# Mutating a helical minibinder against an archaeal ArsR regulator

The site on this archaeal ArsR family transcriptional regulator poses a mixed chemical problem. Leucine and methionine side chains offer a nonpolar surface, but charged residues and exposed backbone lie beside them. A binder has to cover the first without leaving the polar groups buried and unpaired.

Target sequence: MLFVSEEALKKLGFVLASKYRVEIVRQLALSPMTPSQIARRTGIHISHVSLTLRDLAKENIVRCVNPERKKGRLYILTDTGKWIAKRVMMMKK

Starting binder, 87 residues: NLLDEDTRIMIEDALEMLEIYLRDKSNKDLKKFLKNIAKLIKKYLNGGDEDDEDDFDFSGFDDDDDEDDEEILRFLKEYLKRLLARR

Computed backbone of the complex, before any changes:
């Protein structure tokens, strides 16, 4: 269970400072997705999606469940990511 | 009730973020988000719209933001406190 903490708020700010991060987190709140699925749903170029997912993973906001694969990598929200996504969805865009 | 619960939570989060940022002023992500919110609120209050993008200013990257940033963020703090008090 994640309590609201200074670290959690800093990670929320990290996400909210970038529209790409917001949009990708919003999509992953709907279901686990590959970078290609995210790119198709958001219109964000896949190279930007991949870079953004890397940044989110560094902050433990998302996680790749099958990192050994070169293709079809599936990303999910971590517990921290789910908390952030709830806040993002409250904004109603 | 003038504020729904979701909006109240978001305002409280923004005030906490502001407190965190002002403590040492090193978190660039918090600064960016809070400035964006403050600019949107000021625009709303002044009756402007989103076509105020004449801020393509090469000198606006860094040092001209220090004094204006504190002023706009103080404005944001007082405004958000007033919104919470309206309940």
């Amino acid at each position: 269970m994640l309590f609201v903490s200074e670290e959690a708020l800093k990670k929320l700010g990290f996400v909210l400072a970038s529209k790409y991060r917001v949009e990708i987190v919003r999509q992953l709140a709907l279901s686990p997705m590959t970078p290609s699925q995210i790119a198709r749903r958001t219109g964000i170029h896949i190279s930007h999606v991949s870079l953004t997912l890397r940044d989110l993973a560094k902050e433990n906001i998302v996680r790749c469940v099958n990192p050994e694969r070169k293709k079809g990598r599936l990303y999910i929200l971590t517990d921290t990511g789910k908390w952030i996504a709830k806040r993002v969805m409250m904004m109603k865009k | 009730n003038l504020l729904d619960e979701d909006t109240r939570i978001m305002i409280e989060d923004a005030l906490e973020m502001l407190e965190i940022y002002l403590r040492d002023k090193s978190n660039k992500d918090l600064k960016k988000f809070l400035k964006n919110i403050a600019k949107l609120i000021k625009k709303y209050l002044n009756g402007g719209d989103e076509d105020d993008e004449d801020d393509f200013d090469f000198s606006g990257f860094d040092d001209d933001d220090d004094e204006d940033d504190e002023e706009i963020l103080r404005f944001l703090k007082e405004y958000l406190k007033r919104l919470l008090a309206r309940r």

Initially, the binder's first helix lies across target Leu9, Leu12, Met90 and Met91, with salt bridges from binder Asp13 to target Arg87 and from binder Arg23 to target Glu6. Its second helix meets target Phe14, Leu16 and Ala17. All structures, and all judgments that binding rises, falls or holds, are computed rather than measured. Each design mutates the baseline, meaning the best binder so far.

## 1. I41A

All told, the I41A variant is predicted to bind about as well as the baseline. This second-helix position makes no persistent target contact as isoleucine or alanine, so the lost bulk appears dispensable. The mutation is not kept.

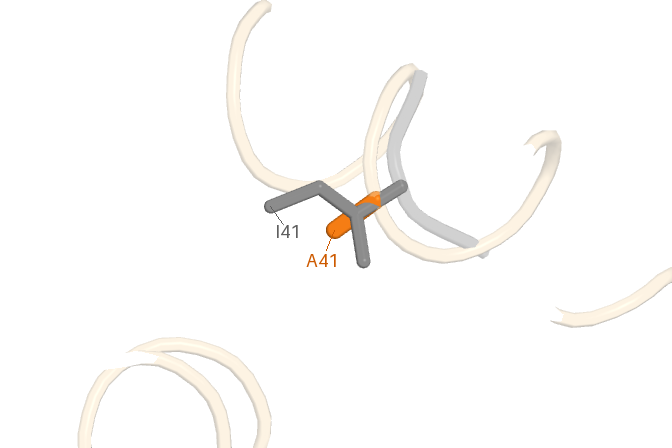
I41A, with the old binder overlaid on the new pose (old side chain gray, new orange); target residues, blue in other close-ups, are too distant to draw. In every panel, a dashed line is a polar contact in that particular model; only those that persist from model to model count as bonds in the text.

## 2. D29N and F33Y

Predicted binding with D29N and F33Y worsens sharply. In the baseline's second helix, Asp29 rests against target Phe14 and Ala17, and Phe33 against target Leu16. The variant removes a charge and adds a hydroxyl, but it has no reliable pose that could show which matters. Both are dropped.

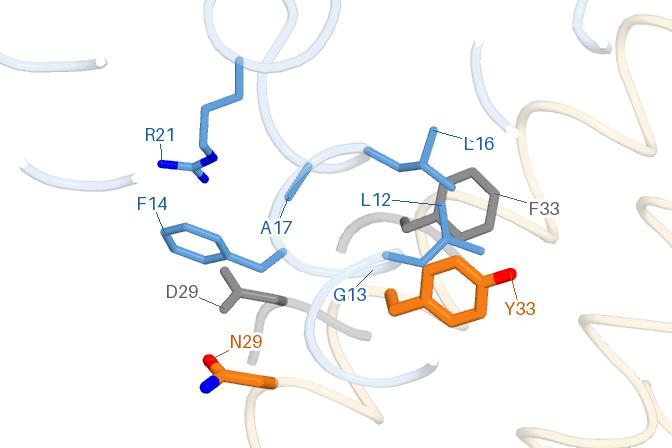
D29N and F33Y near target Phe14, Leu16 and Ala17.

## 3. E16R, D29N and F58I

Relative to the baseline, E16R, D29N and F58I make the modelled interaction much weaker. Binder Glu16 originally touches target Leu9, while loop residue Phe58 has no lasting contact. The variant cannot be placed with confidence and is discarded. D29N, shared with design 2, is a suspect but has not been isolated.

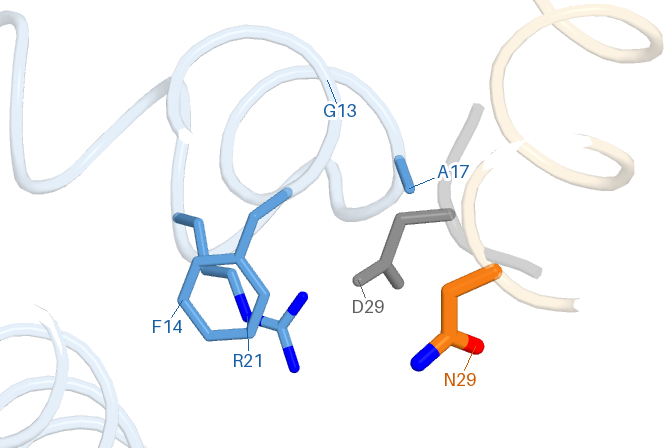
D29N overlaid on the earlier pose, near target Phe14, Ala17 and Arg21.

## 4. D13Q and F33L

The expectation is that D13Q and F33L greatly weaken binding. Glutamine lacks the charge that pairs binder Asp13 with target Arg87, and leucine offers target Leu16 less surface than an aromatic ring. Either loss could explain why no dependable pose emerges. Neither mutation is retained.

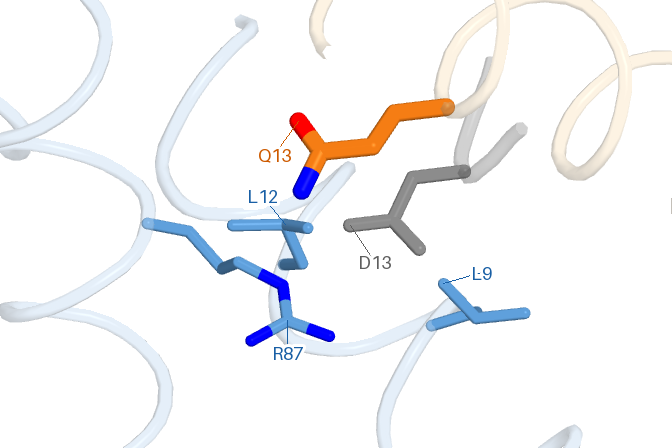
D13Q overlaid on the earlier pose, near target Leu9, Leu12 and Arg87.

## 5. F33Y, I72P and E78D

Overall, the variant with F33Y, I72P and E78D is predicted to bind much as before. Binder Tyr33 keeps the contact with target Leu16, and the two third-helix positions remain off the interface. Binder Tyr44 gains packing and a backbone hydrogen bond with target Met91, while binder Met10 loses target Met90. The baseline stands, and the tolerance of Tyr33 here adds to the suspicion of D29N.

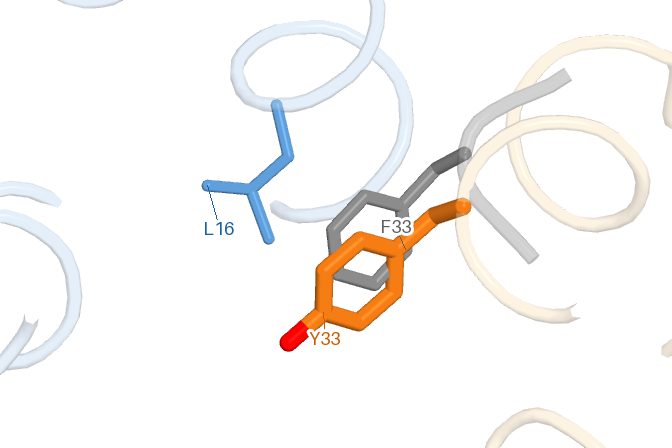
F33Y beside target Leu16.

## 6. L2P, E16R and F58I

Binding with L2P, E16R and F58I is predicted to improve. Binder Arg16 preserves the packing on target Leu9 and adds a hydrogen bond to the backbone of target Val4, which suits a long side chain tipped with donors. Loop positions 2 and 58 engage the target neither before nor after. Arg16 is thus the plausible contributor, though it is not tested alone. All three mutations enter the baseline.

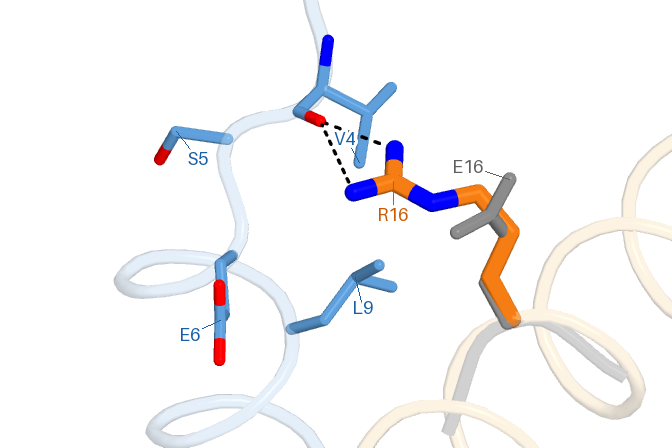
E16R near target Val4, Ser5, Glu6 and Leu9.

## 7. D6E and F33L

Against the updated baseline, D6E and F33L make the computed interaction far weaker. Binder Asp6 had touched target Met90, and binder Phe33 target Leu16, but the variant's placement is uncertain. As in design 4, the second helix loses its ring at the interface, which may be the common cause. The pair is set aside.

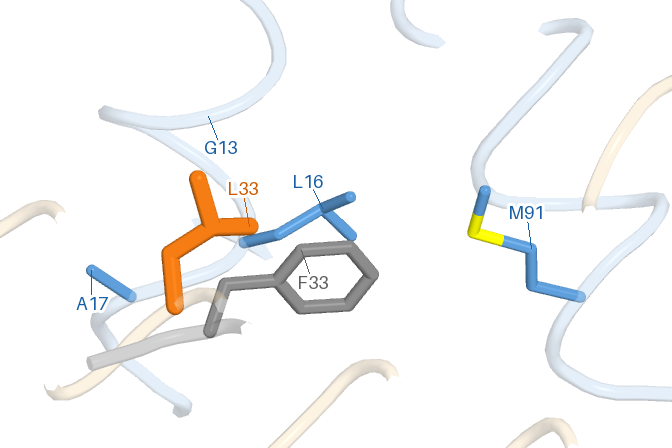
F33L near target Gly13, Leu16, Ala17 and Met91.

## 8. I9Y, D13V and D29F

The prediction is that I9Y, D13V and D29F weaken binding. Binder Tyr9 keeps isoleucine's contacts with target Arg87 and Met90, hydrogen bonds to that arginine and reaches target Leu2. Binder Met10 also gains contact with Arg87, and binder Phe29 still meets target Phe14 and Ala17.

Binder Val13, however, touches target Leu2 in place of Leu9 and cannot form the salt bridge. That loss may outweigh the gains, although the effects cannot be separated. None of the mutations is kept.

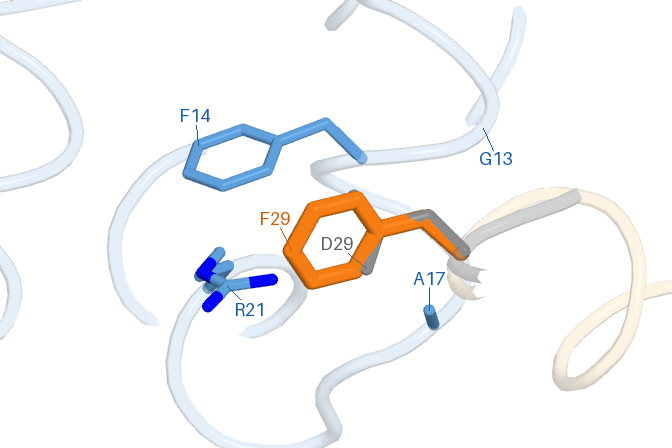
D29F near target Phe14, Ala17 and Arg21.

## 9. M17P and I20K

Taken together, M17P and I20K give a variant predicted to bind far more weakly, and it is discarded. In the baseline, binder Met17 covers target Leu9 and Leu12, while binder Ile20 fits against target Glu6, Leu9 and Lys10. Proline tends to disrupt a helix, and lysine brings charge to a largely nonpolar contact. Either could account for the lack of a credible pose.

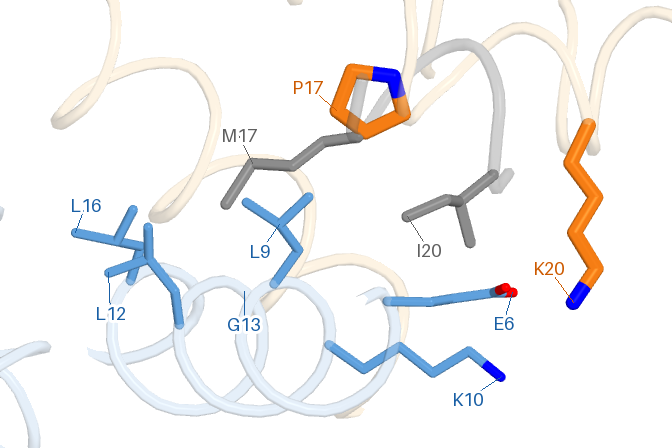
M17P and I20K overlaid on the earlier pose, near target Glu6, Leu9, Lys10 and Leu12.

## 10. D6G and R16P

Modelled binding with D6G and R16P worsens greatly, leaving no well-defined complex. Glycine removes the side chain that touched target Met90, and proline cannot supply arginine's hydrogen bond to target Val4. Both also tend to destabilize helices, so the binder's first helix may itself suffer. The baseline is unchanged.

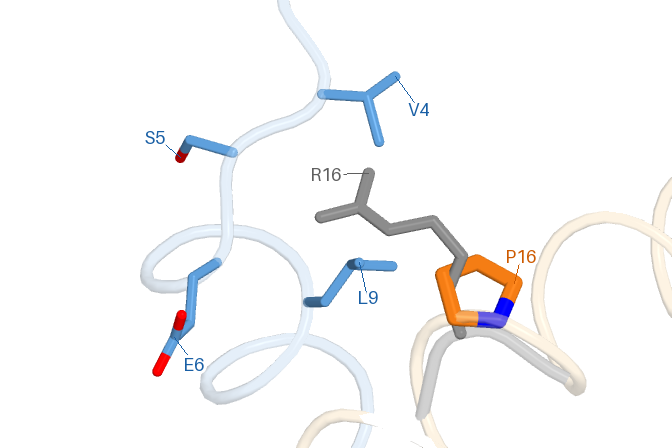
R16P near target Val4, Ser5, Glu6 and Leu9.

## 11. D6E

Relative to the baseline, D6E makes the predicted interaction neither stronger nor weaker. Binder Glu6 keeps aspartate's charge and its contact with target Met90. The mutation is not adopted, but its neutrality points to F33L as the likely liability in design 7.

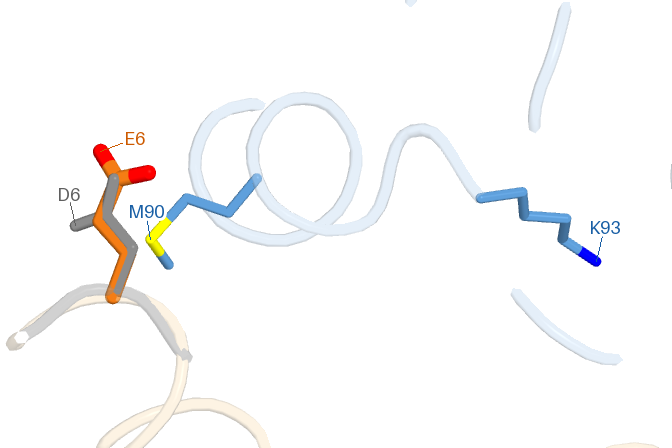
D6E near target Met90 and Lys93.

## 12. D6E, D13H and F33L

D6E, D13H and F33L are expected to weaken binding severely. No trustworthy pose results, and the design is dropped. D6E is tolerated alone, but histidine cannot replace the negative charge facing target Arg87, and leucine again removes the ring from target Leu16. Since design 7 fares similarly with Asp13 intact, the cost of D13H remains unknown.

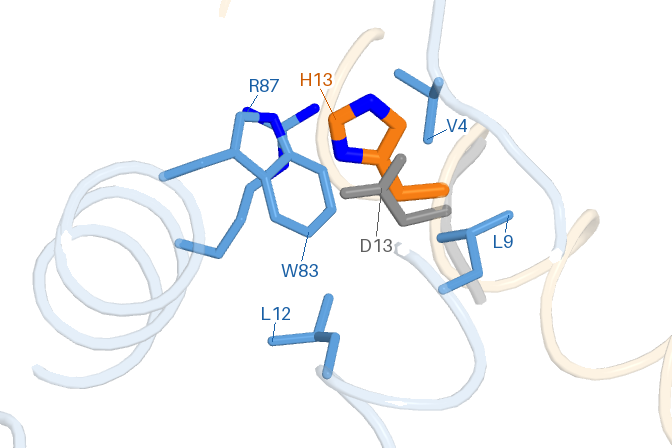
D13H overlaid on the earlier pose, near target Leu9, Leu12 and Arg87.

## 13. F33Q

On its own, F33Q yields a variant predicted to bind much more weakly, with no settled pose. A flexible, polar amide replaces the ring that lay against target Leu16. Together with the leucine and tyrosine variants, this suggests a need for a broad aromatic face. Phe33 stays in the baseline.

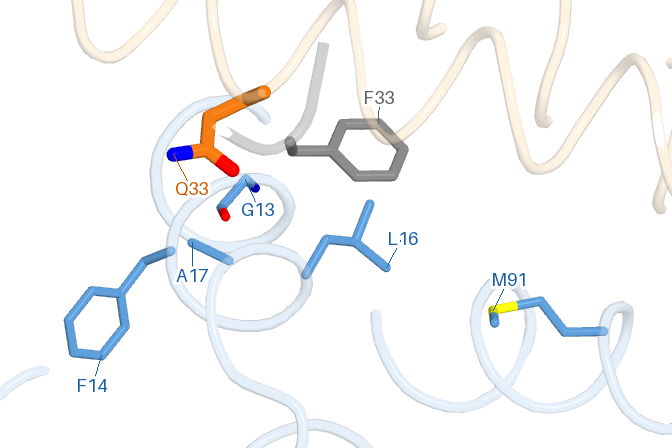
F33Q near target Phe14, Leu16, Ala17 and Met91.

## 14. I20V

Computed binding with I20V worsens sharply, and the pose becomes unreliable. Valine is only one carbon smaller than isoleucine, so the fit against target Glu6, Leu9 and Lys10 appears to depend on reach as well as nonpolar character. Binder Ile20 is retained.

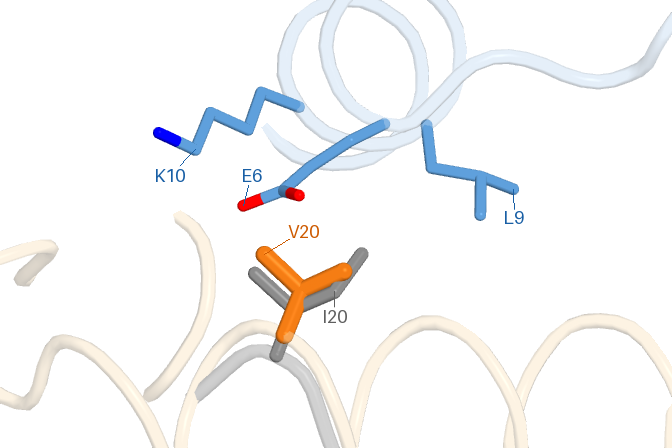
I20V near target Glu6, Leu9 and Lys10.

## 15. E19H

Compared with the baseline, E19H leaves the modelled interaction about as strong. Although it sits next to binder Ile20, position 19 has no stable target contact with either side chain. Binder Ile9 loses its contact with target Arg87 at no evident cost. The mutation is not carried forward.

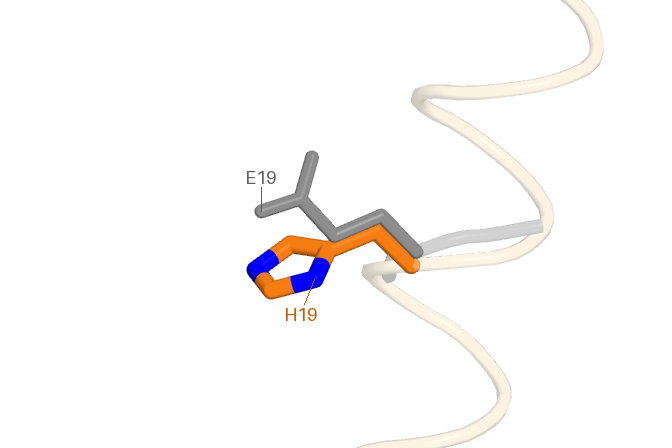
E19H, with no target residue near enough to draw.

## 16. F33Y

The prediction is that F33Y strengthens binding. Binder Tyr33 meets target Leu16 just as phenylalanine does, consistent with an aromatic preference, but the contacts do not explain the gain. Other mutations and a different baseline may have masked the benefit in designs 2 and 5. Tyr33 joins the baseline.

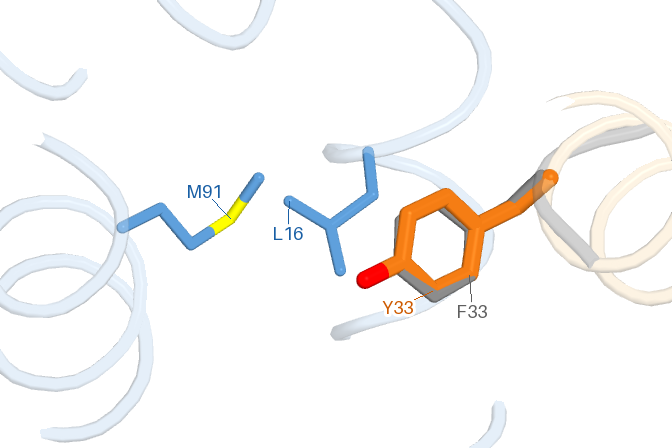
F33Y near target Leu16 and Met91.

## 17. M10L and L22F

All told, the variant with M10L and L22F is predicted to bind more strongly. Binder Leu10 takes over methionine's packing on target Met90 and Met91, while first-helix position 22 stays out of contact. The less flexible leucine may fit more cheaply, or Phe22 may steady the fold, but the contacts cannot decide. Both are kept.

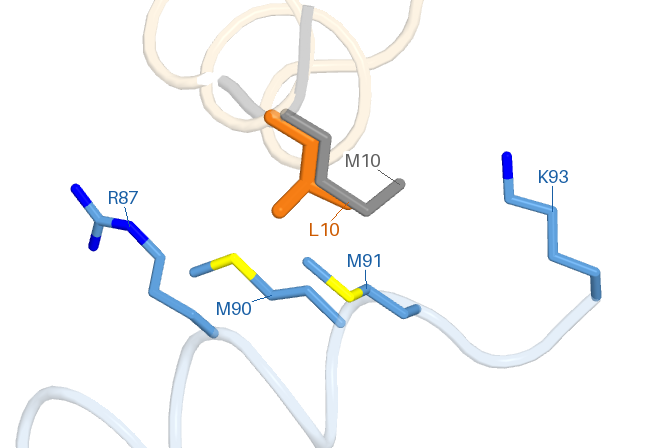
M10L near target Arg87, Met90, Met91 and Lys93.

## What the target favors

Design 17 is the best overall, carrying L2P, M10L, E16R, L22F, F33Y and F58I. It has a confidently modelled interface and is predicted to bind far better than the starting binder.

Final binder: NPLDEDTRILIEDALRMLEIYFRDKSNKDLKKYLKNIAKLIKKYLNGGDEDDEDDFDISGFDDDDDEDDEEILRFLKEYLKRLLARR

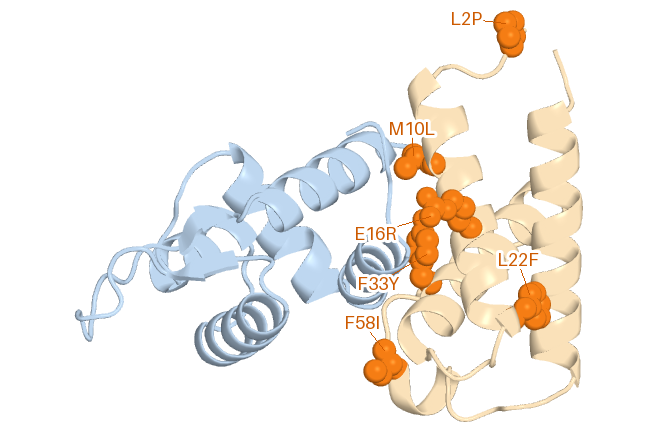
The final complex, with the target pale blue, the binder pale orange and the mutated side chains as orange spheres.

The predictions favor nonpolar side chains along the binder's first helix: Leu10 on target Met90 and Met91, Met17 on target Leu9 and Leu12, and a full-length Ile20 against target Glu6, Leu9 and Lys10. On the second helix, they favor an aromatic residue at position 33, preferably tyrosine, against target Leu16.

Polar groups complete the modelled interface. Binder Asp13 pairs with target Arg87 and binder Arg23 with target Glu6, while binder Arg16 and Lys32 hydrogen bond to the backbone of target Val4 and Ala17, respectively. Arg23 and Lys32 are never mutated, so their importance is untested. Position 6 accepts either acidic residue.

The clearest changes to avoid are shortening Ile20 and removing the ring at position 33. Replacing Asp13 or Asp29, or putting proline in the contacting stretch of the first helix, also accompanies weaker predicted binding, although that evidence comes only from combined mutations.